Student: What surface does this minibinder cover on its target, a bacterial glutaredoxin family protein?

The target sequence is MLMLTLTLFHTDGCHLCEQAWALVEQAGLAGRTRRCDILDDADWLEAYRVRIPVVRDEAGRELGWPFTLAELQAWLAARE

The 66-residue starting binder is GSREAEELERLLERLREAFEEAMRQLEEEIERTGDPAERERLEEYRRIFREMERRLEELERRLRNG

Here is the predicted structure of the unmutated complex.
Amino acid sequence: MLMLTLTLFHTDGCHLCEQAWALVEQAGLAGRTRRCDILDDADWLEAYRVRIPVVRDEAGRELGWPFTLAELQAWLAARE
Amino acid sequence: GSREAEELERLLERLREAFEEAMRQLEEEIERTGDPAERERLEEYRRIFREMERRLEELERRLRNG
């Protein structure tokens, strides 16, 4: 399955989240990753507040910070 | 105010409640951790939460003053 949509849970002002986004860009995933600010939704805030940045796929698998580029790529490859 | 303003007020109240609970849990975790590296990571989240609080306060102020 090649249809892939990822979600990066983040918030403005989060430099860890900026680092995670840079890794998403380096992996070539920016066009397939939407960014959801946890301040926009109370459920996201409750779920992710001390976990951001978190990458989540359509199946509900999550990769939490910290992670390296290699870890992101391996995590992605494992779903295929 | 208007129905739209009342709906926005309720949404902001729910967001404030979620934020306050998240902050309580974060502070509790910081107090509980014995690992210096984990404490430093949690304190970084505290700095992030202070900025989020400023954003939330601005939204609340705009609603009251608008």

Tutor: The site is a patch of loops and neighboring helices, with a little of one strand. All structures and binding outcomes here are computed predictions, not measurements.

Student: What does the change Tyr45Trp do in the binder's second helix?

Tutor: The starting binder has no reliable placement on the target, so none of its residues has known contacts. This candidate is expected to be a weaker binder. It too lacks a dependable pose, leaving the cause unclear.

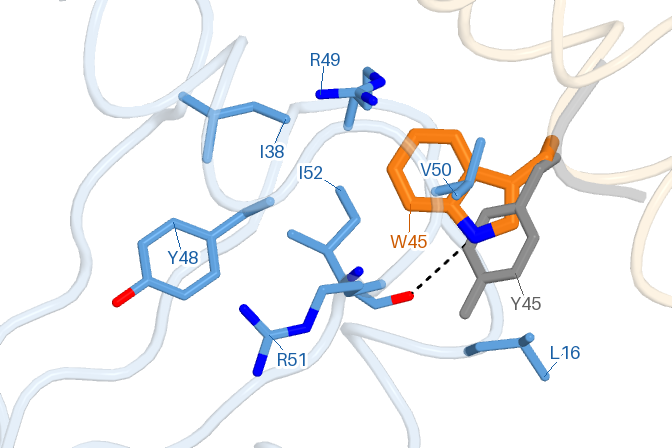
Tyr45Trp is shown near target Val50, Arg51 and Ile52, with the old side chain gray, the new one orange and target residues blue. These views use one predicted model apiece and draw its polar contacts as dashes; the text goes by what most predictions agree on, which may be fewer bonds.

Student: What about Phe49Asp, on the same helix?

Tutor: Predicted affinity is lower. A small acid replaces an aromatic ring, but there are no trustworthy contacts to interpret.

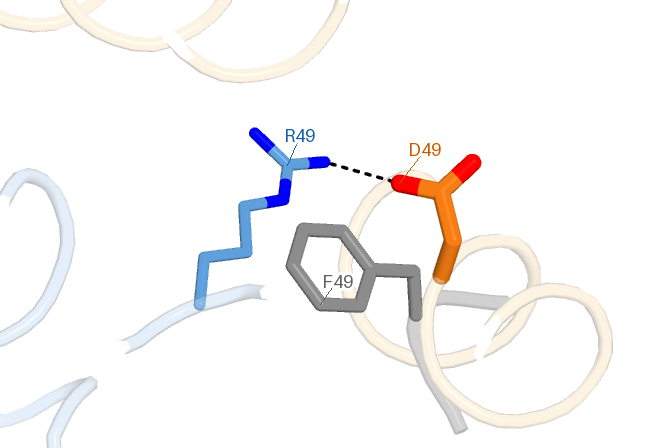
Binder Phe49Asp is shown beside target Arg49.

Student: And Phe49Val?

Tutor: That is predicted to be harmful too, with the pose still uncertain. Perhaps a nonpolar side chain alone cannot replace the ring.

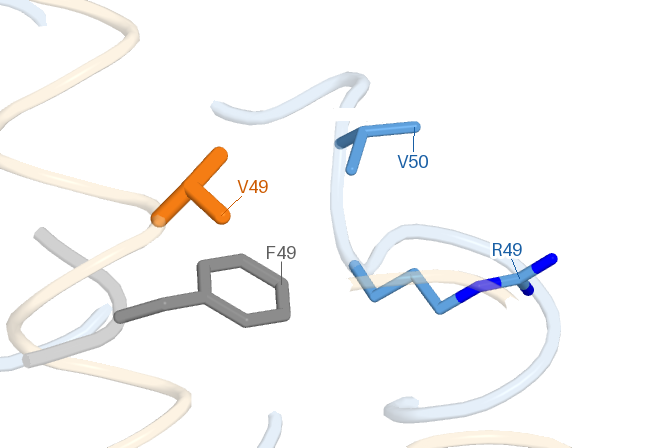
Binder Phe49Val appears with target Arg49 and Val50.

Student: How does Phe49Arg/Arg55Ala fare, both in the second helix?

Tutor: It is less likely to bind, by the model. Its placement is unresolved, and neither change can be blamed separately.

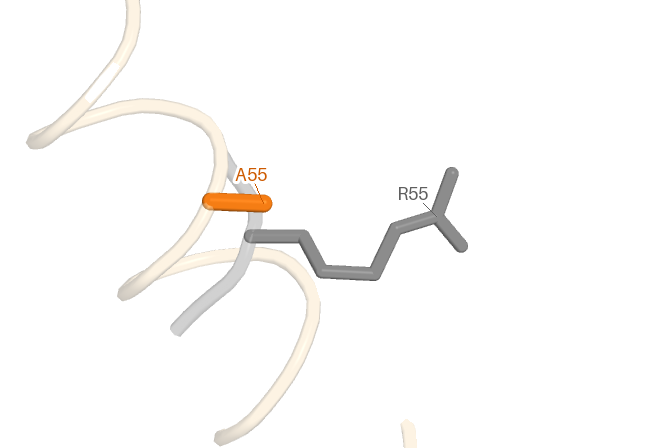
Arg55Ala is shown with the old binder laid onto the new pose and no target residue close enough to draw.

Student: What about trimming the neighboring leucine, with Leu56Ala?

Tutor: That is expected to reduce affinity. Nonpolar bulk is lost, but no reliable pose shows where it matters.

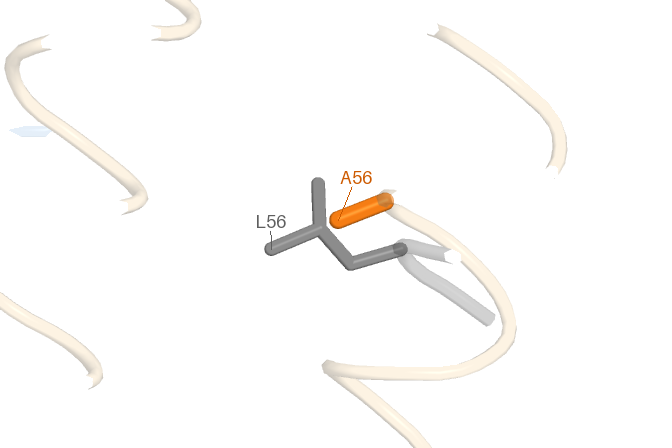
Leu56Ala is shown with no target residue near enough to draw.

Student: And Arg55Lys, which keeps the positive charge?

Tutor: Predicted affinity is lower. The pose stays unsettled, though the result suggests that charge alone is insufficient here.

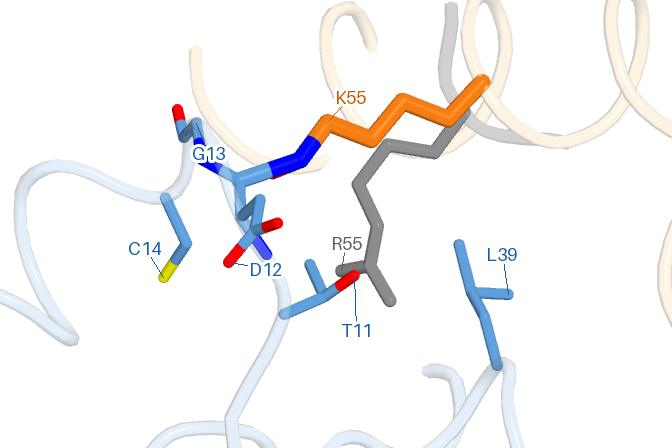
Arg55Lys appears near target Thr11, Asp12 and Leu39, with the old binder laid onto the new pose.

Student: What does Glu44Ala/Ile48Val do, earlier in that helix?

Tutor: The pair is predicted to be harmful, so the starting design remains the parent sequence. Both side chains shrink, but no dependable contacts explain the result.

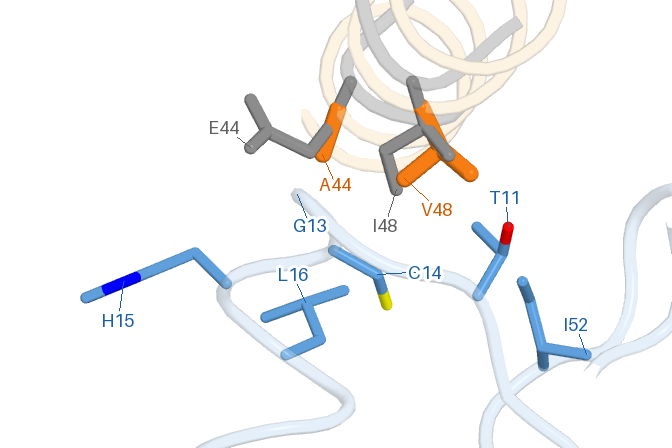
Glu44Ala/Ile48Val is shown near target Cys14, His15 and Ile52.

Student: And Ala22Ser/Glu44Asp, in the first and second helices respectively?

Tutor: This candidate is expected to be a stronger binder and becomes the parent sequence. It has a credible pose, with Ser22 against target Arg49 and Asp44 against target His15. A hydroxyl and a shorter acid may suit those polar neighbors, though their contributions cannot be separated.

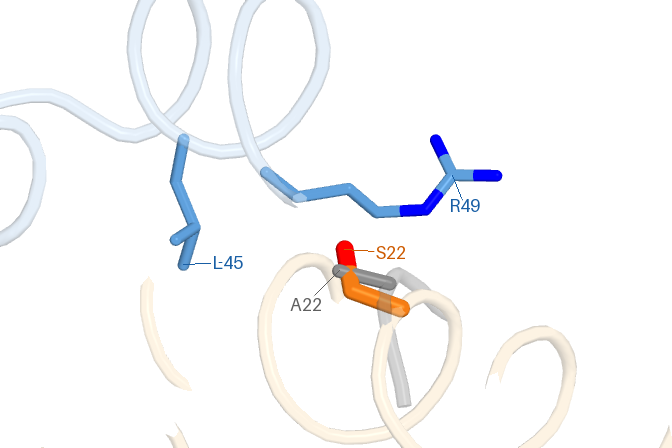
Ala22Ser appears with target Leu45 and Arg49.

Student: With Asp44 resting against target His15, what does Asp44Leu do?

Tutor: Predicted affinity is much lower, and the binder loses its defined placement. Since alanine here also belongs to an unfavorable candidate, this position may prefer an acidic side chain to a nonpolar one.

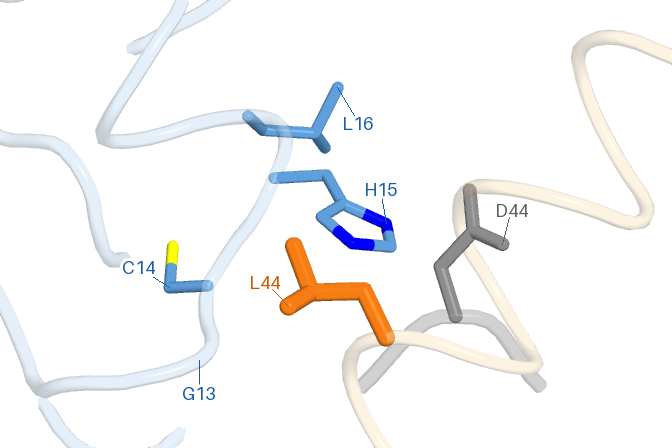
Asp44Leu is shown near target Cys14, His15 and Leu16.

Student: What about Ala18Thr/Met52Leu?

Tutor: Ala18, in the first helix, touches target Ala42, while Met52, in the second, nestles against target Thr11, Ile38 and Leu45. The pair is expected to reduce affinity. No reliable pose remains. Branched side chains may fit these spots poorly, but either change could be responsible.

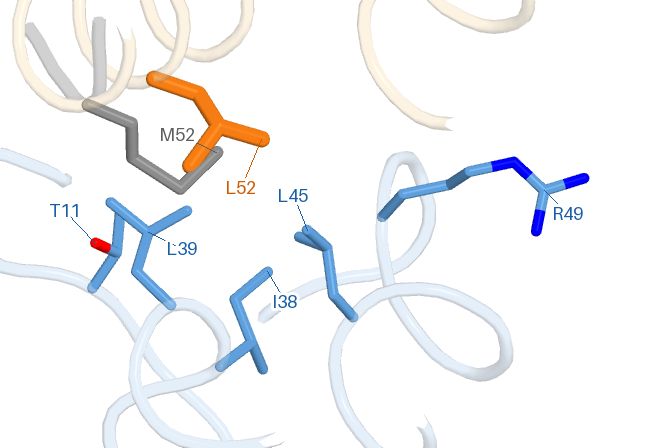
Met52Leu appears with target Thr11, Ile38, Leu39 and Leu45.

Student: And Arg55Asn?

Tutor: Arg55 hydrogen-bonds to target Thr11, forms a salt bridge with target Asp37, and lies against target Asp12 and Leu39. The candidate is expected to be a much weaker binder. Its pose is uncertain. Asparagine lacks both reach and charge, and given the lysine result, arginine's broad guanidinium group probably matters too.

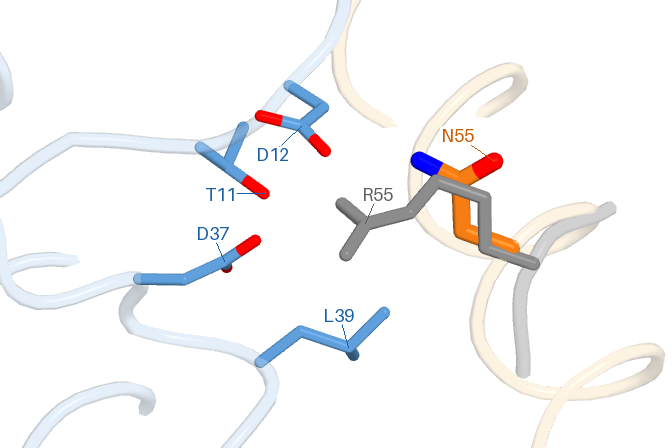
The Arg55Asn variant is laid onto the earlier design's pose, beside target Thr11, Asp12, Asp37 and Leu39.

Student: What happens with Phe49His?

Tutor: In the parent sequence, binder Phe49 leans on target Arg49. Predicted affinity is much higher with histidine, and the change is carried forward. His49 keeps that contact. Elsewhere, binder Ser22 gains a hydrogen bond to target Arg49, binder Arg41 gains one to the backbone of target Val50, and binder Met52 reaches target Leu39. Unlike aspartate, valine or arginine, histidine keeps a flat ring, and its polarity may help the interface settle. Those earlier changes, however, sit in a different parent sequence.

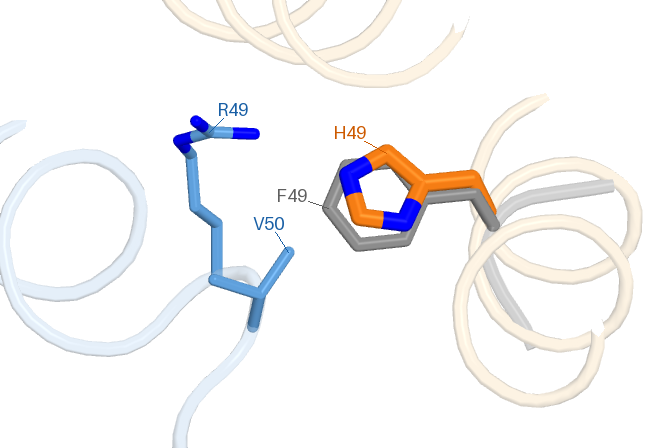
Binder Phe49His is shown with target Arg49 and Val50.

Student: How about Leu56Glu?

Tutor: Leu56 only grazes target Leu39. The candidate is far less likely to bind, by the model, and has no settled pose. So slight a contact hardly explains that. With alanine also unfavorable, leucine may be supporting the binder's own helix packing.

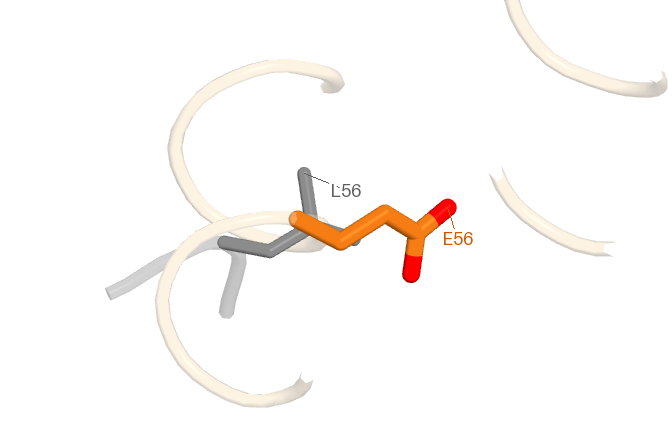
Leu56Glu is shown with no target residue within drawing range.

Student: And Leu59Arg, farther along the second helix?

Tutor: Leu59 has no consistent contact with the target. The change is expected to enhance affinity and joins the parent sequence. Arg59 lies against target Leu39, hydrogen-bonds to its backbone and forms a salt bridge with target Asp40. Its length and charge probably extend the interface to this acidic edge.

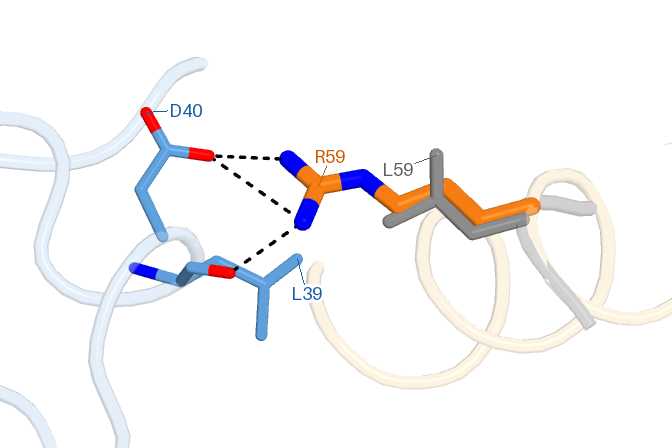
Leu59Arg appears beside target Leu39 and Asp40.

Student: What does Leu15Asp do in the first helix?

Tutor: Leu15 covers target Leu39, Asp41 and Ala42. The change is predicted to be very harmful. Binder Asp15 makes no lasting target contact, plausibly because it gives up nonpolar packing and brings negative charge near target Asp41.

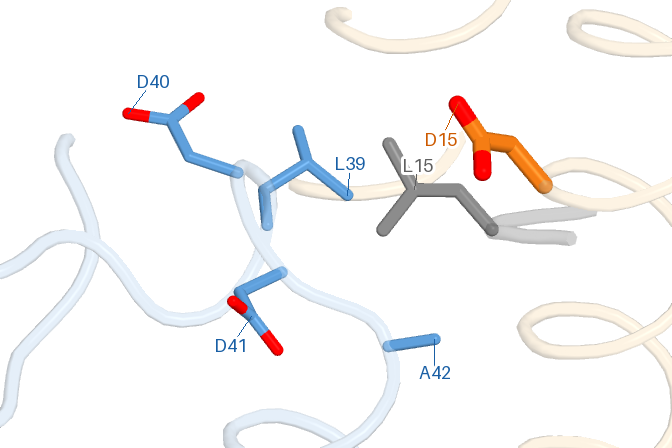
Leu15Asp is shown with target Leu39, Asp40, Asp41 and Ala42.

Student: And Ala18Ile, where alanine touches target Ala42?

Tutor: It is predicted to be harmless, with affinity about unchanged, and the parent sequence keeps alanine. Ile18 touches target Ala42, Leu45 and Glu46. Binder Leu15 trades target Asp41 for Leu45, and binder Tyr45 reaches target Arg51. Meanwhile, target Arg49 loses its backbone hydrogen bond with binder Ser22 and its packing against binder Gln25. The gains and losses may cancel.

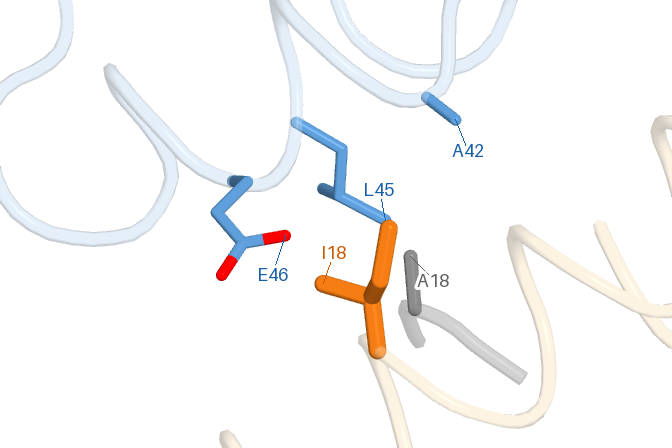
Ala18Ile appears with target Ala42, Leu45 and Glu46.

Student: Which design comes out best overall?

Tutor: The one carrying Ala22Ser/Glu44Asp/Phe49His/Leu59Arg, with a confidently modelled interface and much higher predicted affinity than the start.

Its sequence is GSREAEELERLLERLREAFEESMRQLEEEIERTGDPAERERLEDYRRIHREMERRLEERERRLRNG

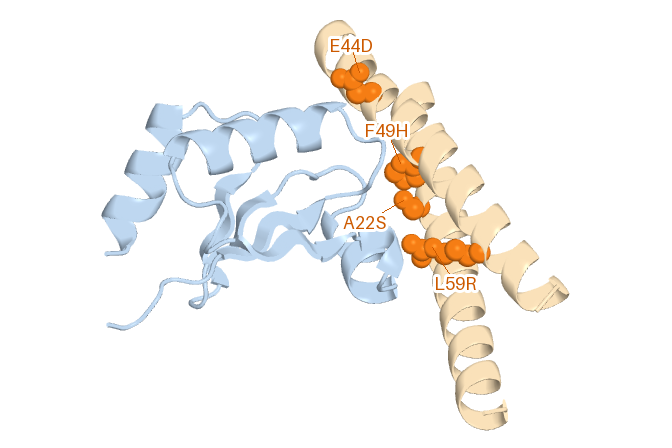
The whole final complex shows the target in pale blue, the binder in pale orange and side chains differing from the start as orange spheres.

Student: So what does this target want from a binder?

Tutor: The predictions favor nonpolar packing flanked by polar contacts. Binder Leu15, Ala18, Phe19 and Met52 cover the target's helical patch of Ile38, Leu39, Ala42 and Leu45. Binder Ile48 meets target Cys14, while binder Tyr45 lies on target Val50 and Ile52 and hydrogen-bonds to the latter's backbone.

Around that center, they favor binder Ser22, Gln25, acidic Glu29 and the polar ring of His49 near target Arg49. Binder arginines serve at 41 for the backbone of target Val50, at 55 for target Thr11, Asp12 and Asp37, and at 59 for target Asp40. They also favor keeping binder Asp44 and Leu56, although neither is a main contact in the final interface. On the binder, they argue against acids at 15 or 56, a nonpolar residue at 44, losing the ring at 49, and replacing Arg55.